User: The target is a bacterial type II secretion system protein E domain-containing protein from unclassified Chloroflexota, possibly just one domain of it. Where does my 64-residue minibinder sit on it?

Target: MPERPRSIQVIAKELRLDDLVANRTMSRDIAATLRDIARERRSFIVLAVPRLAGKSTVLRAILAERPASSPVETVGEGDADIDELVKRSAAGYLVIPEITQSAAMPGYIWGSDVRRVFRTAKENVSLAATLHAEGPDDAFAQICKGCGVPDTDASKIAFAVALRSLGHWEQPTRRVVASVHEIGGVEGGRPKGRLIHRWDEGRDVFVSATNDAASGRAGRG

Starting binder: MSREIREALERYFRNPSLKRAERLKLYLKELFHQNPGDPDILFKYNFMLDEYYYARDEEGGYRN

Modelled complex:
Amino acid sequence: MPERPRSIQVIAKELRLDDLVANRTMSRDIAATLRDIARERRSFIVLAVPRLAGKSTVLRAILAERPASSPVETVGEGDADIDELVKRSAAGYLVIPEITQSAAMPGYIWGSDVRRVFRTAKENVSLAATLHAEGPDDAFAQICKGCGVPDTDASKIAFAVALRSLGHWEQPTRRVVASVHEIGGVEGGRPKGRLIHRWDEGRDVFVSATNDAASGRAGRG
Amino acid sequence: MSREIREALERYFRNPSLKRAERLKLYLKELFHQNPGDPDILFKYNFMLDEYYYARDEEGGYRN
């Protein structure tokens, strides 16, 4: 059988964090935080409402900043089971394309498969996942209550990046990072989140936690 | 439960508004918390998440 050409991957431009700053998806401060997440190989989730808010685009842009030696494996790519993918992800990332009850795409998993990924991805494997959720509390309710992931396993997630898609679903006008939370652990299926960046929807500006205290000073937002 | 949810959705679609979308979203979120293993509840909650945020964008002027 003839091999499939790889030209499709070469033609498509992957958006980088700097591209997302330039198109006003995020601020430079948000991009710096997301770059650090990847450089430190921290586990994270990307949430979105409405559903088509570009979760995978942002997830891939974050992962592009990881150390060159860090592998990326994706649930649902090829025939490898979760245990083999975890082994291949050592010192890198294992990606869940979406945590969802839908079986529409490879790597869309729910319930027991999600529990298995969280259980088997120990300290040397970081997780990156997307899901349809409006914020960290909602996301962890789905992970912990909906999928049954124990608090100790869910506590591996250190950051939650929440996206909004603005405009009509057929013709969205813009994507924004609505919030970034650092997660200090999970108790009773509830994340101990600290808001570090937010989008001020009324003013259409991004505000960092450190910049809130300086809001009365020039150039502070 | 499923009849009550269907009737609530029908009432919403007869007279949609941002406030009514928010109330229904919050109602379904609470039902999901009480019944986390019920796939139908989570499906309907996810649907109303989108309805609420589309309605919010329309009121805020982000839609065309």

Model: The target's site runs from a helix bearing Asp138, Ala141, Gln142, Lys145 and Gly146, across strand residues Val49, His132, Arg164 and Leu166, and into loops carrying Pro50, Arg51, Gln101, Trp110, Glu134, Gly167, Trp169 and Glu201. The binder covers it mainly with helix 3, supported by helix 2 and its tail. All structures and binding outcomes here are computer predictions, not measurements.

User: With the start as the running best, what happens with Phe43→Arg and Tyr45→Glu?

Model: Both sit in binder helix 3, where Phe43 grazes target Gln101 and Tyr45 lies against target Asp138 and hydrogen-bonds to it. The pair is predicted to be very harmful. No reliable binding position emerges. Glutamate may be repelled by Asp138, though its effect cannot be separated from the arginine's.

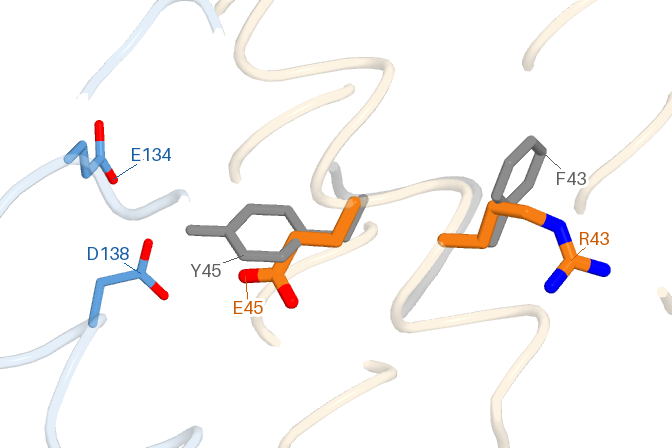
Phe43→Arg and Tyr45→Glu laid onto the earlier pose near target Glu134 and Asp138, with old side chains gray, new ones orange and target residues blue. Only one of the repeated predictions is pictured each time, with dashes for its possible hydrogen bonds; some don't hold up in repeat predictions, and the text doesn't count them.

User: What about Leu42→Thr with Tyr54→Ile?

Model: Near opposite ends of binder helix 3, Leu42 rests on target Gln101, Trp110 and Gln142, and Tyr54 on target Pro50 and Trp169. This design is predicted to be deleterious. Ile54 keeps both partners, but Thr42 only brushes Gln101, and binder Tyr62 loses target Trp199 and Glu201. Thinner packing at both ends is a plausible cause.

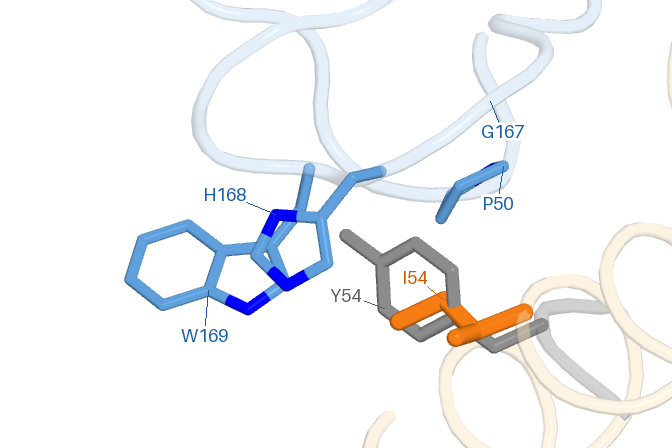
Tyr54→Ile beside target Pro50, Gly167, His168 and Trp169.

User: How does Asn46→Leu fare?

Model: Binder Asn46, midway along helix 3, touches target His132 and forms a hydrogen bond with it. Replacing it here is predicted to be strongly deleterious, and the binder's placement becomes uncertain. Leucine cannot make that bond, which may matter in this particular sequence.

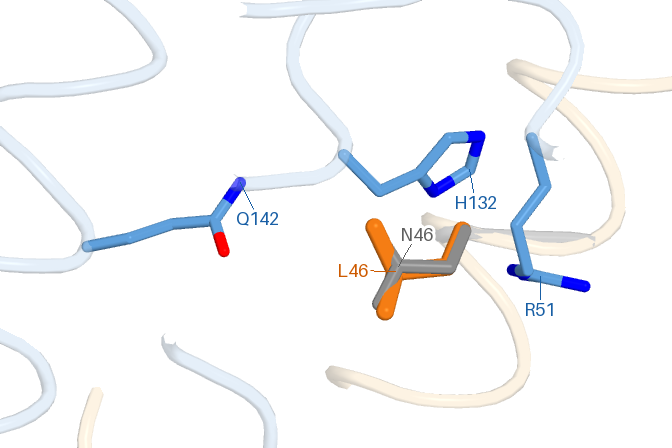
Asn46→Leu laid onto the earlier pose, with target Arg51, His132 and Gln142.

User: And Tyr45→Phe?

Model: Binder Tyr45 offers target Asp138 both a packing surface and a hydrogen bond. The edit is predicted to be very harmful, leaving no dependable complex. Since phenylalanine keeps the ring and drops only the hydroxyl, the bond to the carboxylate is probably what matters.

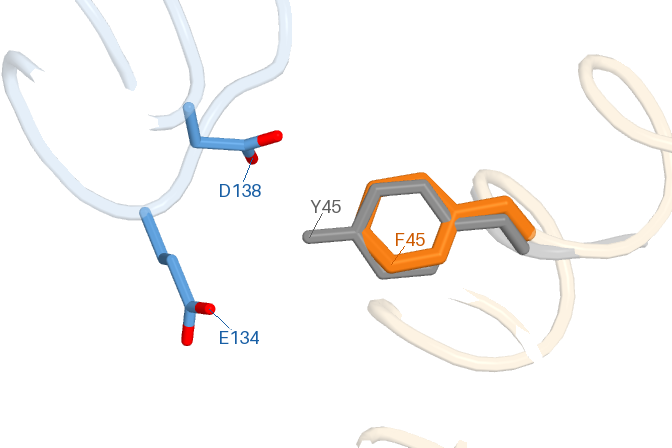
Tyr45→Phe laid onto the earlier pose, near target Glu134 and Asp138.

User: What do Pro39→Ser and Tyr53→Ile do together?

Model: Binder Pro39, at the start of helix 3, skims target Gln101. Binder Tyr53 nestles among target Val49, Pro50, Glu134 and Arg164, hydrogen-bonding to Glu134. Together the edits are predicted to be severely deleterious. The binder finds no clear seat. Isoleucine lacks tyrosine's reach and hydroxyl, a likely cost, although losing the proline could contribute.

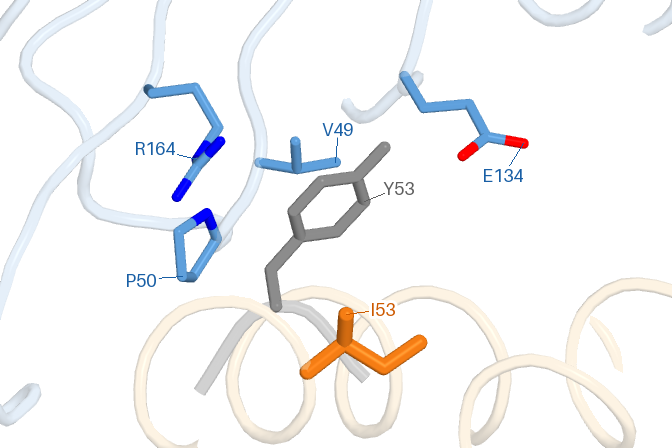
Tyr53→Ile laid onto the earlier pose, among target Val49, Pro50, Glu134 and Arg164.

User: How about Phe47→Leu with Tyr53→Val?

Model: Binder Phe47, in helix 3, has a glancing contact with target Arg51, while Tyr53 spans target Val49, Pro50, Glu134 and Arg164. The combination is predicted to be harmful. Leu47 makes no lasting contact, and Val53 reaches only Val49 and Pro50. Binder Asp57 and Tyr62 both lose target Leu166, and Tyr62 trades target Trp199 for Gly167. Valine seems to serve the hydrophobic side of this patch while leaving the charged side unattended.

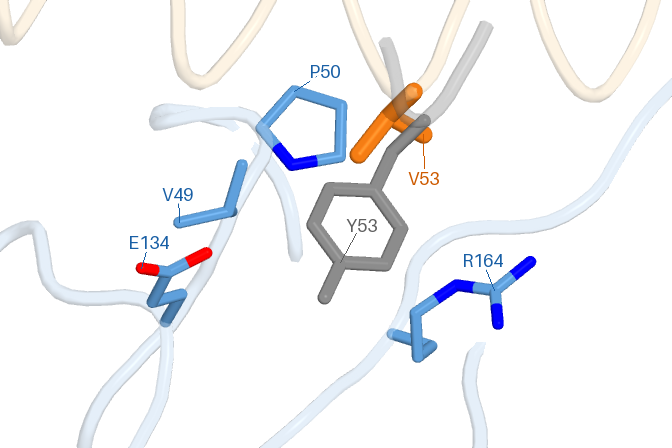
Tyr53→Val with target Val49, Pro50, Glu134 and Arg164.

User: Suppose the design has Tyr45→His and Asp50→Leu.

Model: Binder Tyr45 bonds to target Asp138. Binder Asp50, also in helix 3, touches target Pro50, forms a salt bridge with target Arg51, and hydrogen-bonds to that arginine's backbone and to target His132. Changing both is predicted to be highly deleterious, with no trustworthy arrangement of the chains. Leucine cannot replace those polar bonds, and histidine may be too short to reach Asp138.

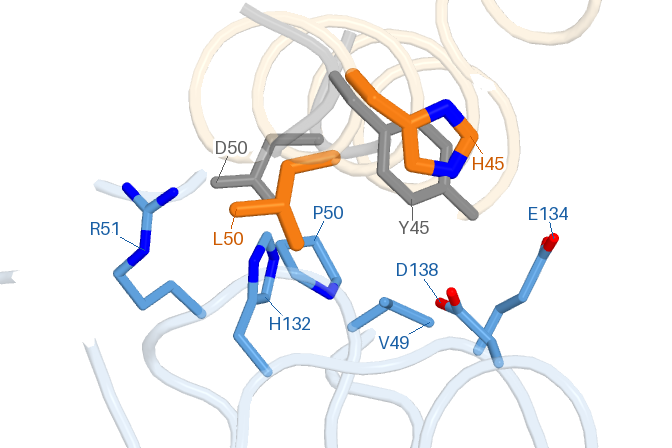
Tyr45→His and Asp50→Leu laid onto the earlier pose, with target Pro50, Arg51, His132 and Asp138.

User: What comes of Tyr53→Phe?

Model: Binder Tyr53 lays its ring against target Val49, Pro50 and Arg164 and hydrogen-bonds to target Glu134. Removing its hydroxyl is predicted to be very harmful. The design no longer docks convincingly, suggesting that a large ring beside Glu134 needs a polar tip. The contacts do not explain why the valine design stays docked without one.

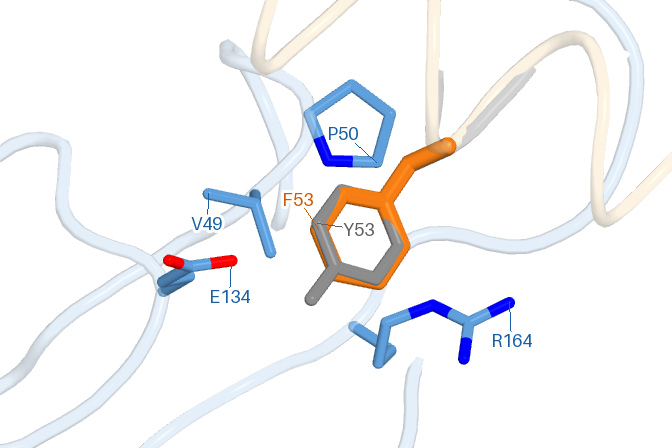
Tyr53→Phe among target Val49, Pro50, Glu134 and Arg164.

User: And Phe32→Tyr?

Model: From binder helix 2, Phe32 presses on Ala141, Gln142 and Gly146 of the target's helix. The added hydroxyl is predicted to be strongly deleterious, and no well-defined complex results. Alanine and glycine let a ring approach closely, so there may be neither room nor a bonding partner for an extra oxygen.

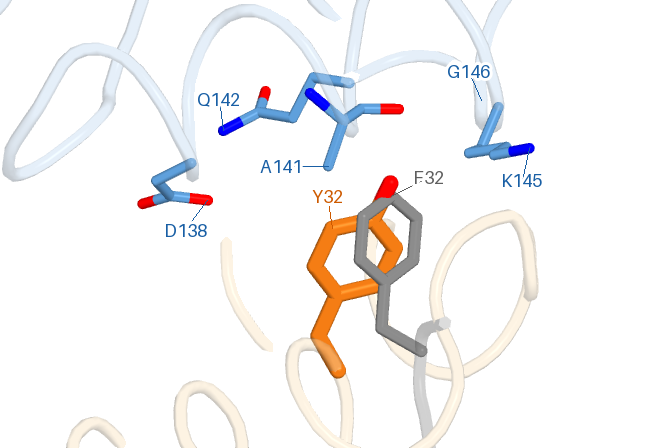
Phe32→Tyr beside target Ala141, Gln142, Lys145 and Gly146.

User: What about Asp50→Glu with Tyr54→Ile?

Model: Binder Asp50 engages target Pro50, Arg51 and His132, and binder Tyr54 leans on target Pro50 and Trp169. This pair is predicted to be severely harmful. The binding position is left unresolved. Glutamate keeps the charge but is one carbon longer, which could misalign the hydrogen bonds. Ile54 stays docked in the earlier design with Thr42, so suspicion falls on Glu50, without proof.

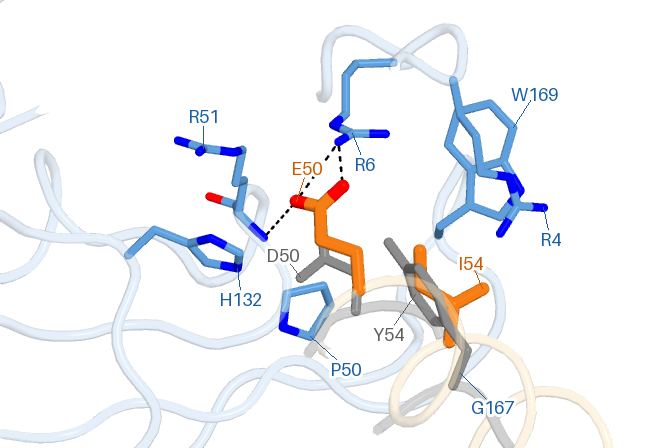
Asp50→Glu and Tyr54→Ile with target Pro50, Arg51, His132 and Trp169.

User: How do Lys29→Leu and His33→Asn fare?

Model: Both belong to binder helix 2, where Lys29 forms a salt bridge with target Glu134 and His33 hydrogen-bonds to target Lys145. The edits are predicted to be very deleterious, giving no credible placement. Leucine removes the charge pairing and asparagine may miss Lys145, so either could be responsible.

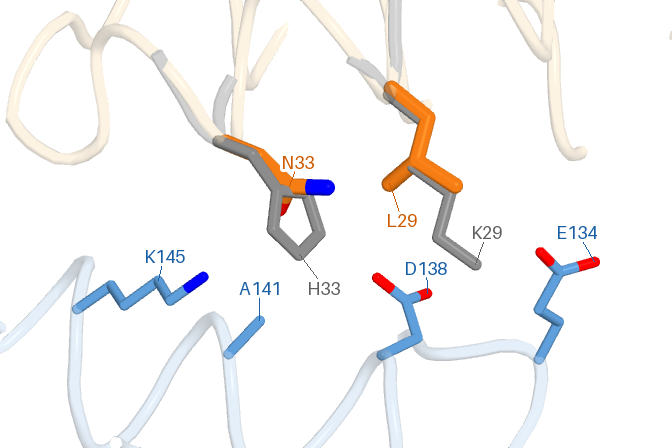
Lys29→Leu and His33→Asn laid onto the earlier pose, near target Glu134 and Lys145.

User: What does Asp50→Phe do?

Model: Binder Asp50 sits against target Pro50 and links target Arg51 and His132 through polar bonds. Phenylalanine there is predicted to be highly harmful. The binder has no settled position, probably because a bulky, uncharged ring both crowds this spot and leaves its polar groups unpaired.

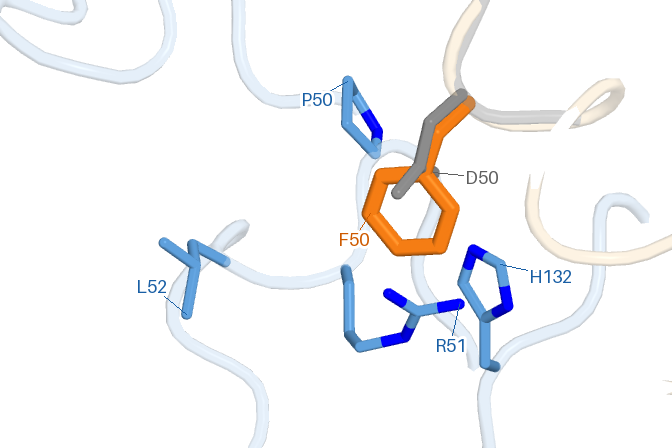
Asp50→Phe laid onto the earlier pose, with target Pro50, Arg51, Leu52 and His132.

User: And Lys44→Ala with Phe47→Met?

Model: In binder helix 3, Lys44 has no consistent target partner and Phe47 only grazes target Arg51. The pair is predicted to be highly beneficial, and this design becomes the running best. Neither new residue holds a steady contact with the target. Elsewhere, binder Asp50 gains target Trp169, binder Tyr54 exchanges target Pro50 for Gly167 and His168, and binder Tyr62 loses its hydrogen bond to the backbone of target Glu201. These shifts do not clearly explain the gain. Alanine and methionine both suit helices and might steady this one, but neither can be credited alone.

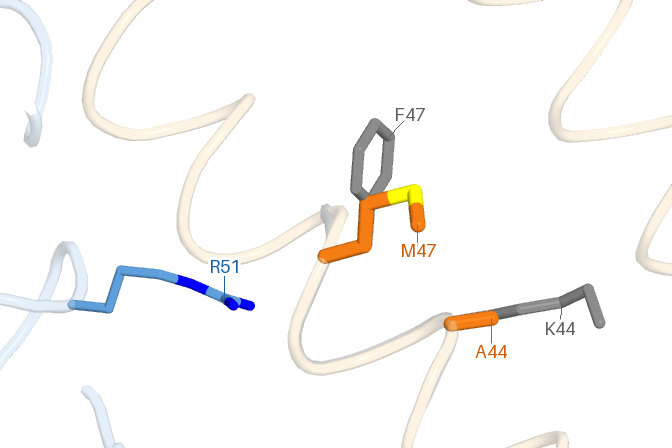
Lys44→Ala and Phe47→Met near target Arg51.

User: On that background, what about Tyr45→Glu and Asp57→Glu?

Model: Binder Tyr45 still bonds to target Asp138. Late in helix 3, binder Asp57 forms a salt bridge with target Arg164, touches Leu166, bonds to the Gly167 backbone and lies near the like-charged Glu201. This design is predicted to be strongly deleterious and cannot be placed reliably. Glu45 would face another acid, and a longer side chain at 57 may also strain its bonds.

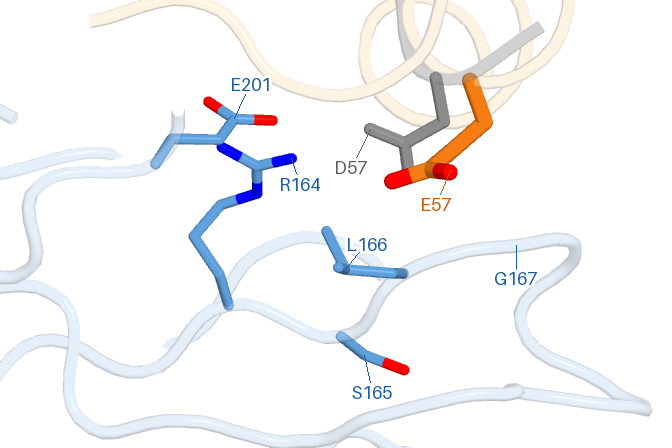
Asp57→Glu laid onto the earlier pose, with target Arg164, Leu166, Gly167 and Glu201.

User: What happens with Tyr53→Lys and Tyr54→Asn?

Model: Binder Tyr53 contacts target Val49, Pro50, Glu134 and Arg164, while its neighbor Tyr54 now rests on target Gly167, His168 and Trp169. Replacing both is predicted to be very harmful, and no convincing complex forms. Losing two rings probably removes much of the packing, and lysine may be unwelcome beside Arg164 even if it could pair with Glu134.

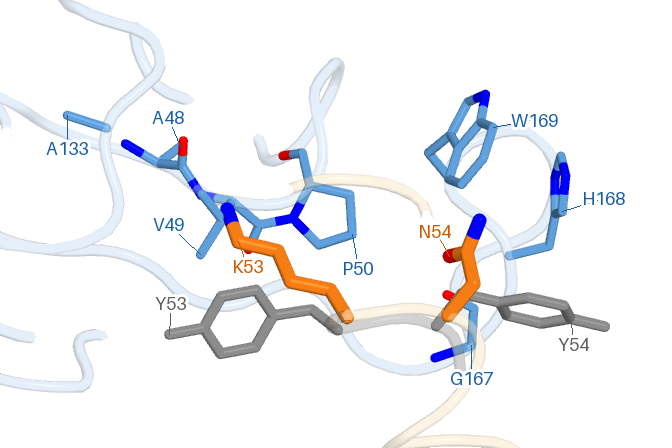
Tyr53→Lys and Tyr54→Asn laid onto the earlier pose, with target Val49, Pro50, His168 and Trp169.

User: How about Phe43→Trp?

Model: Binder Phe43 makes only light contact with target Gln101. The edit is predicted to be neutral, so the running best keeps phenylalanine. Tryptophan brushes Gln101 just as lightly, and its extra bulk apparently finds little to grip or collide with.

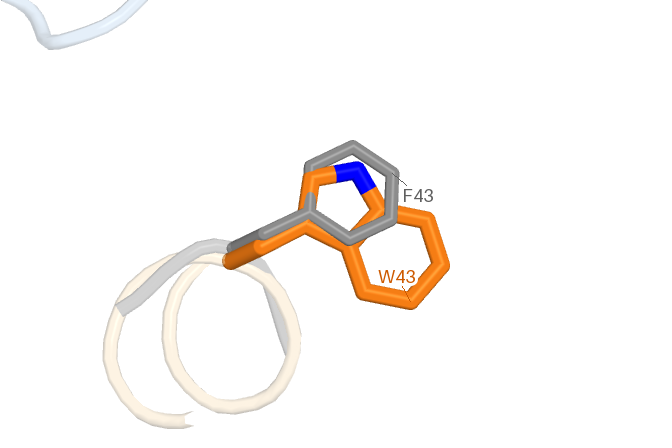
Phe43→Trp, with no target residue close enough to be drawn.

User: And Leu42→Arg?

Model: In the running best, binder Leu42 sits against target Gln101 and Trp110. Arginine is predicted to be severely deleterious, leaving the binder's position in doubt. A long, charged side chain probably fits poorly where leucine offers compact hydrophobic packing.

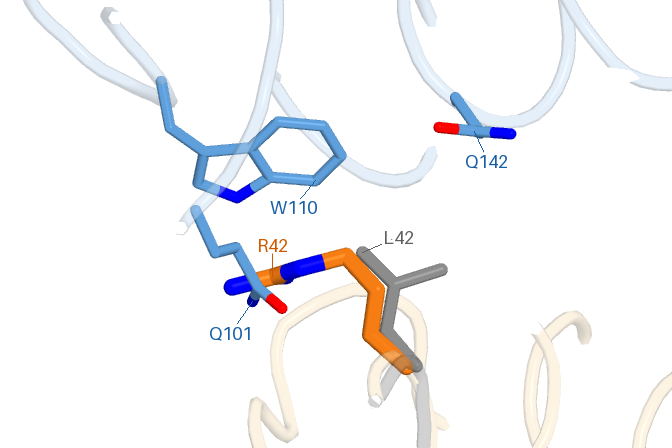
Leu42→Arg laid onto the earlier pose, beside target Gln101, Trp110 and Gln142.

User: What does Asn46→Leu do in the running best?

Model: Here binder Asn46 touches target His132 without the hydrogen bond it has in the start. The edit is predicted to be helpful and is carried into the running best. Leu46 also lies against His132, and the backbone of binder Pro39 gains a hydrogen bond to target Gln101. Binder Lys25 loses its salt bridge with target Glu134, and binder Asp50 loses packing against target Arg51 and Trp169.

The same edit is predicted to be very harmful without Ala44 and Met47. Perhaps, once there is no hydrogen bond to give up, leucine's hydrophobic surface and preference for helices become a net advantage.

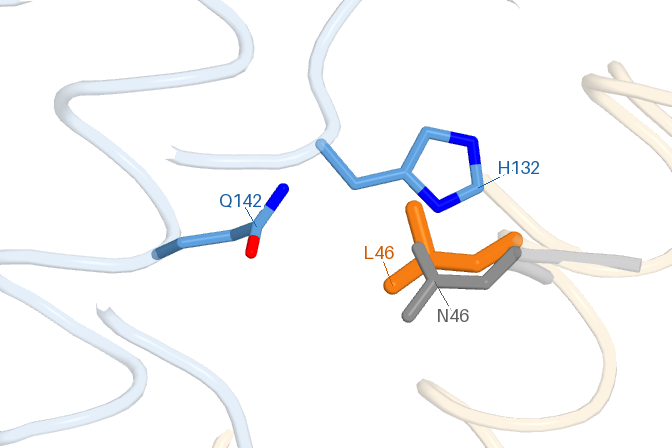
Asn46→Leu beside target His132 and Gln142.

User: Which design is best overall?

Model: The one carrying Lys44→Ala, Asn46→Leu and Phe47→Met. Together these edits are predicted to be highly beneficial relative to the start, and the interface is modelled with confidence.

Its sequence: MSREIREALERYFRNPSLKRAERLKLYLKELFHQNPGDPDILFAYLMMLDEYYYARDEEGGYRN

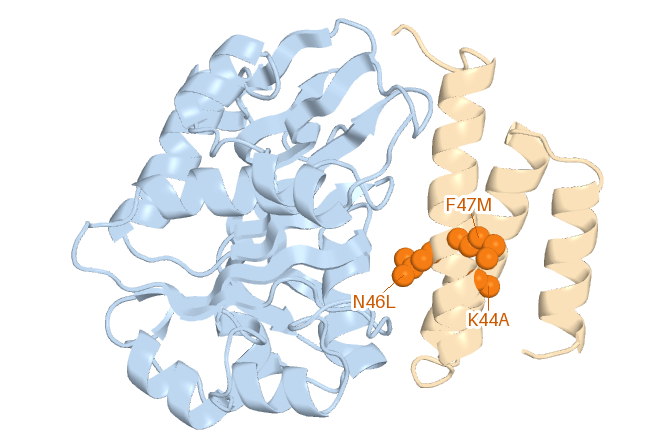
The whole final complex, with the target pale blue, the binder pale orange and side chains that differ from the start as orange spheres.

User: What does this target want from a binder?

Model: The predictions favor precisely placed polar groups along binder helix 3: tyrosine at 45 for target Asp138, tyrosine at 53 for target Glu134, and aspartate at 50 for target Arg51 and His132. Beside these they favor snug hydrophobic side chains, with Phe32 against the target's helix and Leu42 against target Trp110. Leucine at 46, on target His132, is favored with Ala44 and Met47 present, so positions with little direct contact deserve attention too.

Binder Lys29, His33, Tyr54 and Asp57 look worth keeping for their salt bridges, hydrogen bonds and packing, although they are changed only in paired edits. Position 43 tolerates a larger ring. The predictions argue against stripping the hydroxyl from 45 or 53, adding one at 32, setting an acid opposite target Asp138, putting arginine at 42, or making 50 longer or hydrophobic.